Student: The target is a DUF6968 domain-containing protein from an unclassified Mesorhizobium, possibly just one domain of it: MAETFIERHFELGSTDEVTARFFRPVKRELDFCCDYEIAWPDKTRRFHAYGIDEVQALTLALRMAHANLLSSPEAKRGEIRWLGSSDLGLPVDSLPNPPSV

The starting minibinder is: MSEDELREFADELNEELYKLVFEYGDKGFSGSAVLYYVEDGDVIFKFAFTYKNRLYIIVLRNPDALDLEEILEYIRRILERLARQ

In silico complex, binder last:
């Protein structure tokens, strides 16, 4: 069972919070798996990132958690903040889209 | 589709995505993650992988059917095109 090893708490509006929780990467047969959760006040959703080593799995989990939060209606309304800022301090997705097929 | 059904589909897709990306490991592909959410009633999937140390994200909005093989074949074509650049 994976265990939580990194968390960040974000302000959600004036009175609530949303939490990103990251679990220690776990070696599997062909890869490493870094689970993460986005815990909203009314629901928690769990996701998986896979990488060739612990660092890649964790880095991908951090990037995808950032994308998850930014895709939310709450973020689009400017309601999610870290240290009072809408900059959540997580790794950004800065690369272009892949070519169409 | 229920939240549980979406989560289970995404988990299976994420595992299969990694296997597909792993097939292209000698070309510089690695890693995988699948994110899903609902936006304005639409189901959105984001598929992530790394190619030559760059993160790529493929976005599918409202796939006509949640057909694992069709989605993986679509992603395979993208990997093939990237590998030829």
């Amino acid at each position: 069972m994976a265990e939580t090893f990194i968390e960040r708490h974000f302000e959600l509006g004036s009175t609530d919070e949303v939490t990103a929780r990251f679990f220690r990467p776990v070696k599997r047969e062909l890869d490493f798996c870094c689970d993460y959760e986005i815990a909203w006040p009314d629901k928690t959703r769990r996701f998986h990132a896979y990488g060739i080593d612990e660092v890649q799995a964790l880095t991908l989990a951090l990037r995808m958690a950032h994308a998850n939060l930014l895709s939310s209606p709450e973020a689009k309304r400017g309601e999610i903040r870290w240290l009072g800022s809408s900059d959540l301090g997580l790794p950004v997705d800065s690369l272009p889209n892949p070519p169409s097929v | 589709m229920s939240e549980d059904e979406l989560r289970e589909f995404a988990d299976e897709l994420n595992e299969e995505l990694y296997k597909l990306v792993f097939e292209y490991g000698d070309k510089g592909f690695s890693g995988s993650a699948v994110l899903y959410y609902v936006e304005d009633g639409d189901v959105i999937f984001k598929f992530a992988f790394t190619y030559k140390n760059r993160l790529y994200i493929i976005v599918l909005r409202n796939p006509d059917a949640l057909d694992l093989e069709e989605i993986l074949e679509y992603i395979r074509r993208i990997l093939e095109r990237l590998a030829r650049q």

Where do they meet?

Tutor: The binder's first strand pairs with the backbone of target Y50 and lies against target F47, L60 and M64. Its first helix reaches target R28, D31, R45 and H48, and its second meets the target's proline-rich tail. All structures and outcomes here are computed predictions about the interface, not measurements.

Student: Binder A48, in the second strand, touches target M64. Does the replacement A48I damage the interface?

Tutor: Yes, predicted binding suffers. The variant has no reliable placement, perhaps because branched isoleucine crowds this spot.

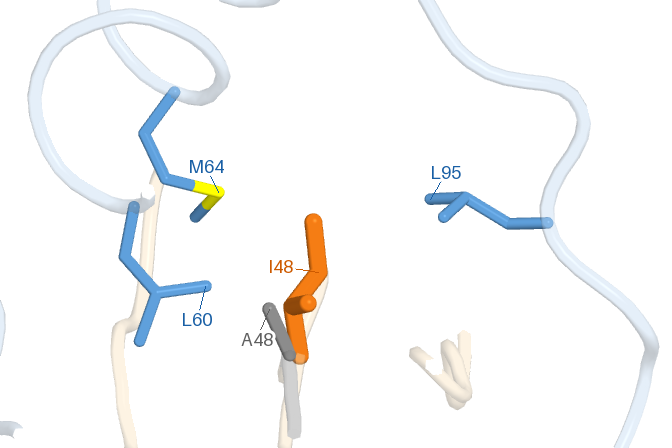
A48I beside target L60, M64 and L95, with the old side chain gray, the new one orange and target residues blue. Dashes in these pictures mark polar contacts in a single prediction; only those that persist from model to model count as bonds in the text.

Student: Binder G31, in a loop, grazes target Y50, G51, Q56 and L60. What would you expect from G31S?

Tutor: Expect weaker binding. Serine rests against target Q56, while target Y50 trades contact with binder N14 for binder S32. The loop may need glycine's flexibility.

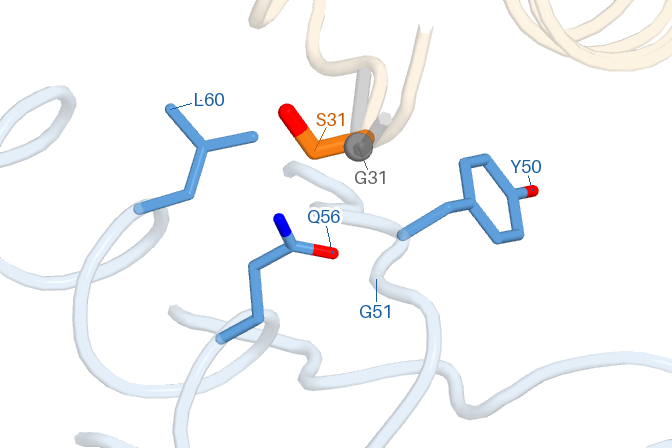
G31S beside target Y50, G51, Q56 and L60.

Student: Binder S30 hydrogen-bonds to target Q56, while binder Y36 and L55 touch target F47 and R63, respectively. True or false: combining S30T, Y36L and L55P costs binding.

Tutor: False; predicted binding is retained, and the working design stays unchanged. Threonine keeps the hydrogen bond and reaches target I52, leucine disengages, and proline meets target L95. Gains and losses may cancel.

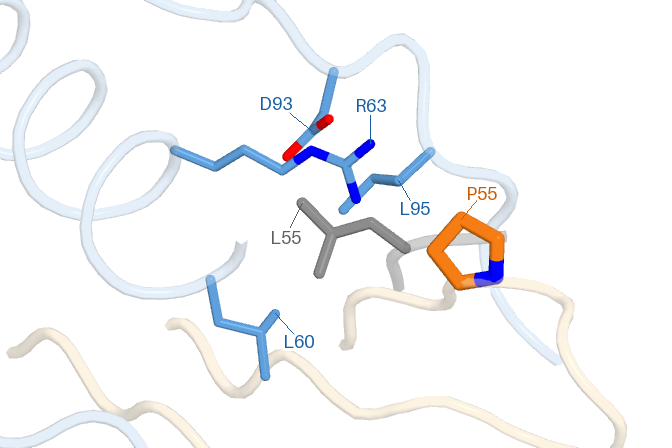
L55P beside target L60, R63, D93 and L95.

Student: Binder A10, in the first helix, has no lasting target contact. Is A10E an improvement or a regression?

Tutor: Neither; it is predicted to perform on par and is not kept. Glutamate touches target F47 and forms a salt bridge with target R45, but binder E3 loses its own bridge there, suggesting a mere exchange of partners.

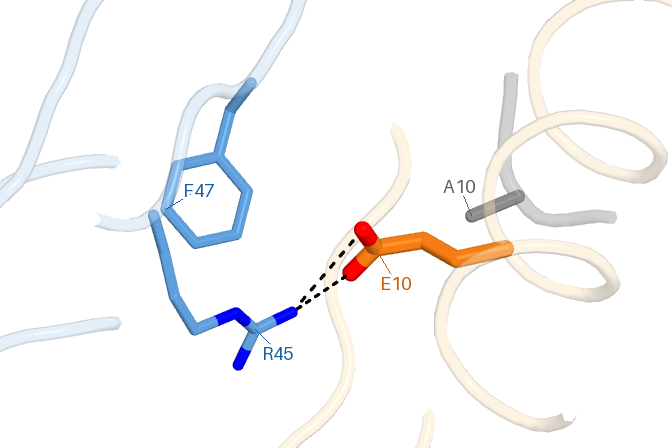
A10E beside target R45 and F47.

Student: Binder A33, in the first strand, nestles against target A49, L60 and M64. Does A33R harm the interface?

Tutor: Yes, predicted binding suffers badly, and no trustworthy arrangement emerges. A long, charged side chain probably cannot fit this tight, hydrophobic patch.

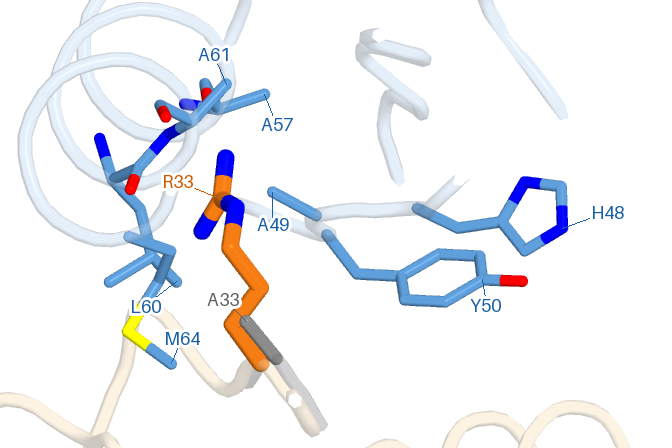
A33R laid onto the earlier design's pose, beside target A49, L60 and M64.

Student: Binder D4 lacks a steady partner, binder Y37 touches target S71, and binder I78 touches target P98 and V101. What should I expect from D4E, Y37L and I78V?

Tutor: Expect weaker binding. The contacts stay the same, so they don't explain the decline, and no single replacement can be blamed.

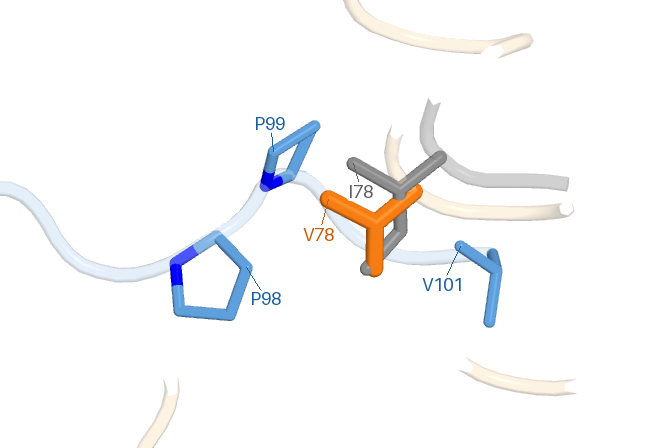
I78V beside target P98, P99 and V101.

Student: Binder N14 hydrogen-bonds to target H48's backbone and touches target Y50. Binder A48 meets target M64, and binder I78 the tail. True or false: N14D, A48L and I78L together cost binding.

Tutor: True, the prediction is weaker. Binder L48 reaches target L60 as well as M64, but binder D14 only brushes its partners and binder L78 loses target P98. Other polar links from the first helix also vanish, so that helix may be loosening.

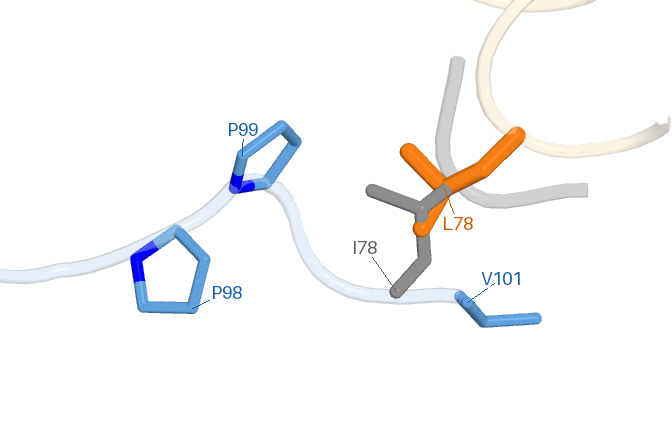
I78L beside target P98, P99 and V101.

Student: Binder Y18 touches target D31, Y50 and G51, binder S32 pairs backbones with target Y50, and binder L35 contacts target F47, M64, A67 and N68. Is the variant with Y18E, S32E and L35V an improvement or a regression?

Tutor: A large predicted regression, without a dependable pose. Glutamate at position 18 might repel target D31, though the three effects cannot be separated.

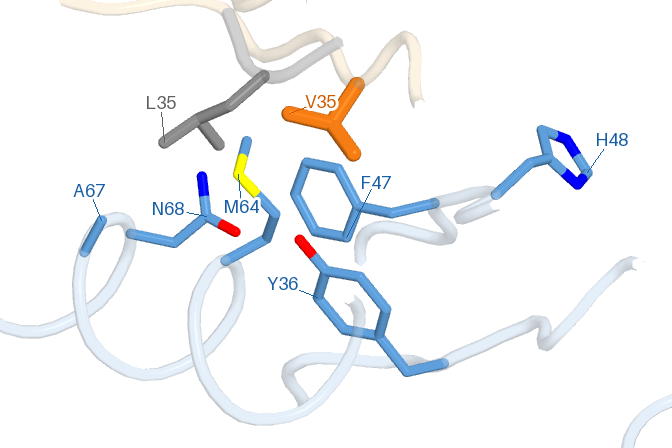
L35V beside target F47, M64, A67 and N68.

Student: Binder Y36 touches target F47, binder K46 hydrogen-bonds to target S71, and binder I58 skims target P98. Do Y36F, K46R and I58P damage the interface?

Tutor: Yes, modelled binding suffers. Phenylalanine and proline hold no steady contact, arginine only grazes target M64 and A67, and the second helix loses some tail contacts. Proline, lacking a backbone NH, may disturb the third strand.

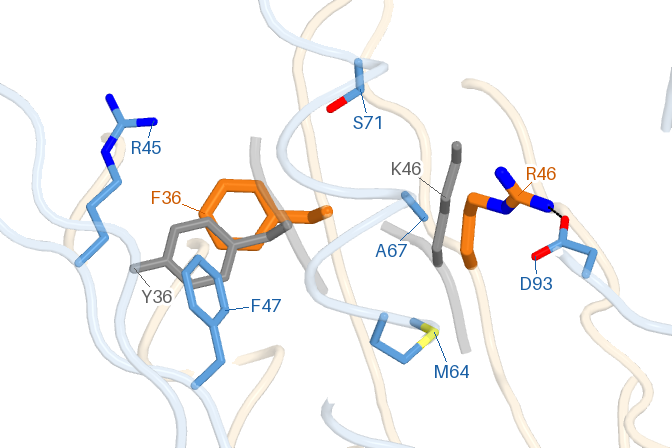
K46R and Y36F with target R45, F47, M64, A67 and S71.

Student: Binder E15, in the first helix, forms a salt bridge with target R28. What would E15Q do?

Tutor: Expect roughly unchanged binding, so the starting sequence remains the working design. Glutamine leans on target Y50 instead, suggesting the bridge is dispensable.

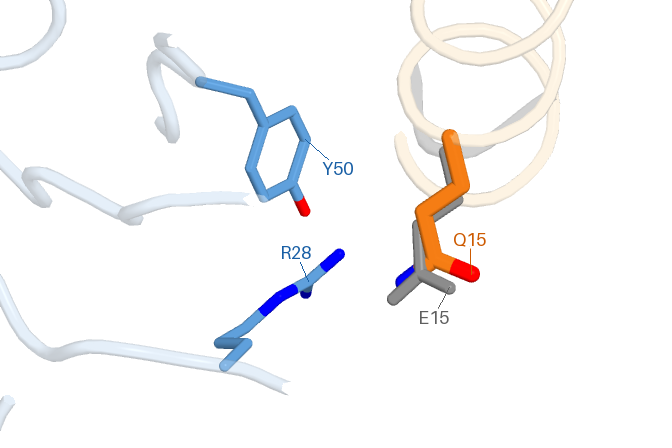
E15Q beside target R28 and Y50.

Student: Binder G25, late in the first helix, has no regular target partner. True or false: G25R costs binding.

Tutor: False; predicted binding gains greatly, and this becomes the working design. Arginine forms a salt bridge with target D31 and lies against target I52, while binder G31's backbone hydrogen-bonds to target Q56. A positive tip on a long hydrocarbon stem plausibly suits these acidic and hydrophobic neighbors.

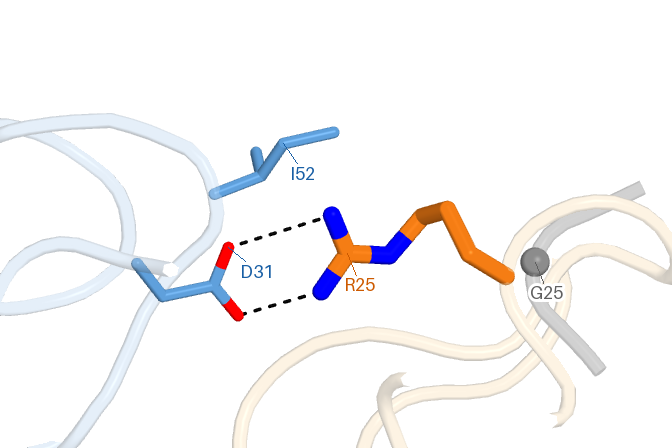
G25R beside target D31 and I52.

Student: Binder S30, Y36 and L55 still meet target Q56, F47 and R63, respectively. Is adding S30V, Y36W and L55V an improvement or a regression?

Tutor: A large regression in the prediction. Binder W36 adds target R45, and binder V55 adds target L60 and L95, but binder V30's side chain cannot hydrogen-bond to target Q56. Binder N14 and Y18 also lose bonds to the target backbone. Extra packing apparently fails to replace those polar links.

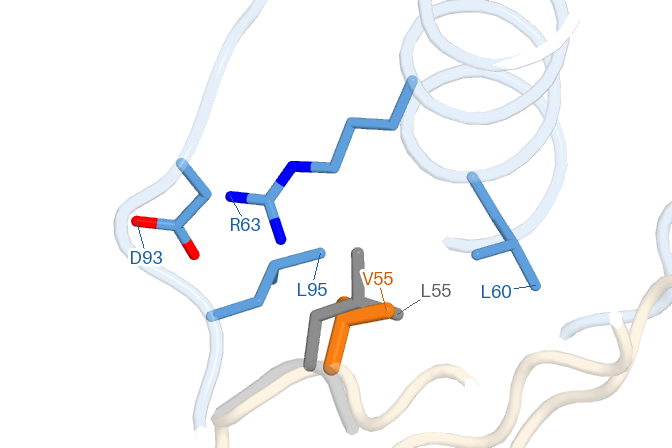
L55V beside target L60, R63, D93 and L95.

Student: Binder Y18 now touches target L30, D31 and Y50, and hydrogen-bonds to that leucine's backbone. Does Y18F hurt the interface?

Tutor: Yes, predicted binding falls sharply. The ring still meets target L30 and D31, but the hydrogen bond and the contact with target Y50 disappear, and binder R25 loses both partners. The tyrosine hydroxyl probably helps position this target loop.

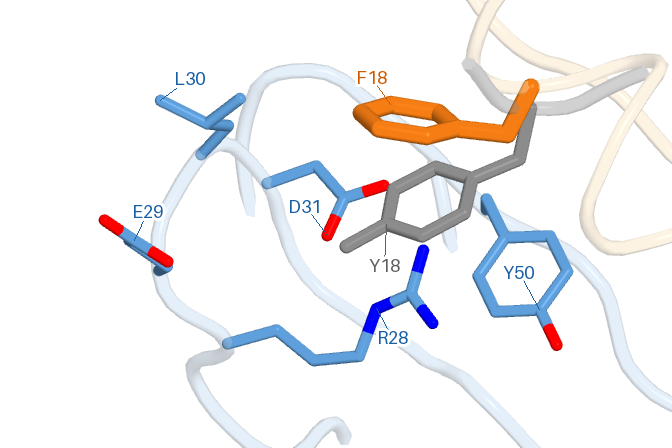
Y18F beside target L30, D31 and Y50.

Student: Take that same tyrosine, along with binder L35, against target F47, M64, A67 and N68, and the binder's own F47, which has no stable target contact. What would you expect from Y18R, L35A and F47S?

Tutor: Expect stronger binding; all three join the working design. Binder R18 touches target Y50 and takes over the salt bridge to target D31 from binder R25. Binder A35 keeps only target F47, and binder S47 stays unengaged. Charge pairing may supply an anchor that phenylalanine could not, but no variant isolates it.

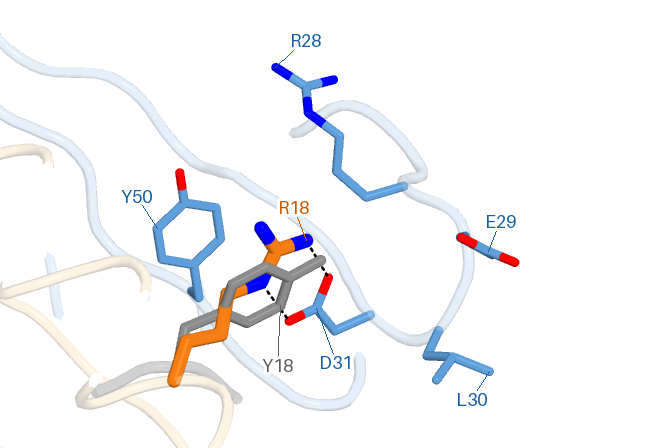
Y18R beside target L30, D31 and Y50.

Student: Binder I57, in the third strand, now touches target M64. True or false: I57L costs binding.

Tutor: False; modelled binding stays about level, and the working design keeps isoleucine. Leucine retains target M64 and adds target L95, so either hydrophobic shape seems adequate.

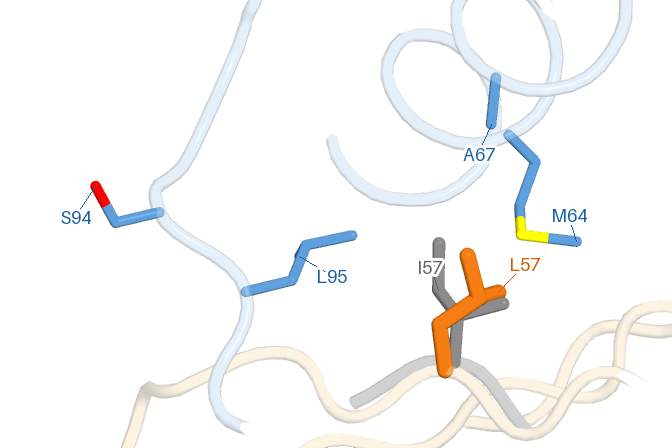
I57L beside target M64, A67 and L95.

Student: Binder Y37, in the first strand, rests on target S71. Is Y37L alone an improvement or a regression?

Tutor: A predicted improvement, and it is kept. Leucine touches target N68 as well as S71, perhaps fitting that helix more closely. Its earlier appearance in a poorer variant could reflect the accompanying D4E and I78V, or different surroundings, including the bulkier binder L35.

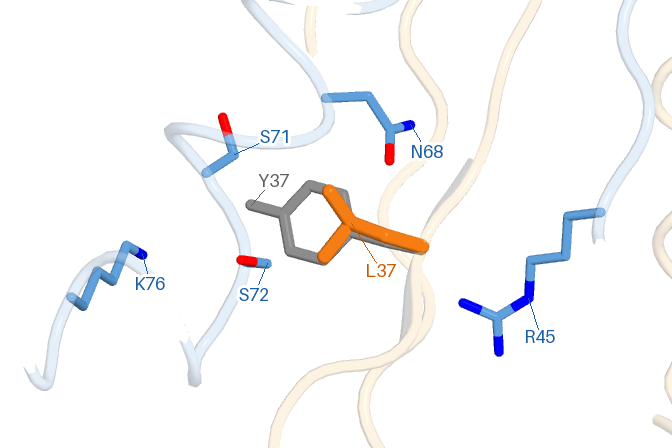
Y37L beside target N68, S71 and K76.

Student: Which design comes out best overall?

Tutor: The one carrying Y18R, G25R, L35A, Y37L and F47S, predicted to bind far better than the start, with a confidently modelled interface: MSEDELREFADELNEELRKLVFEYRDKGFSGSAVAYLVEDGDVIFKSAFTYKNRLYIIVLRNPDALDLEEILEYIRRILERLARQ

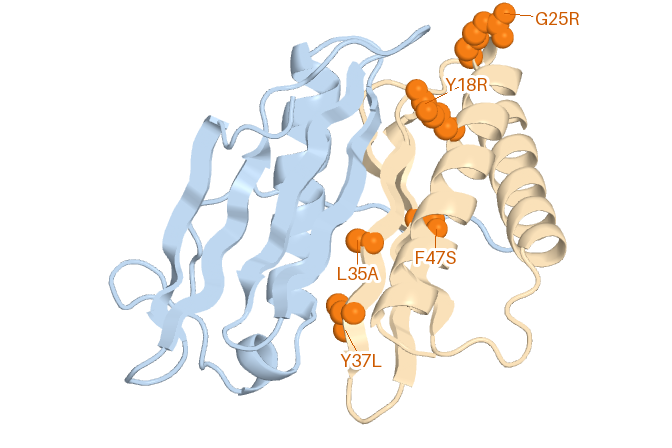
The whole final complex, with the target pale blue, the binder pale orange and side chains that differ from the start as orange spheres.

Student: So what does this target want from a binder?

Tutor: The predictions favor arginine on the first helix within reach of target D31. Binder position 25 supplies it first and position 18 in the final design, where binder R25 has no steady contact. Position 18 seems to need a hydrogen-bond donor, as in tyrosine or arginine.

Centrally, they favor backbone pairing between binder S32 and target Y50, alanines at binder positions 33 and 48 against target M64, and leucine at 37, at least alongside alanine at 35. Near target Q56, the binder loop fares best with glycine at 31 and probably a hydroxyl at 30. Binder I78 rests on the target's tail, and both variants replacing it fare worse, though each carries other changes.

The predictions argue against crowding binder positions 31, 33 and 48, and against phenylalanine at 18. Less certainly, because they appear only in combinations, glutamate at 18, valine at 30 and proline at 58 also look best avoided.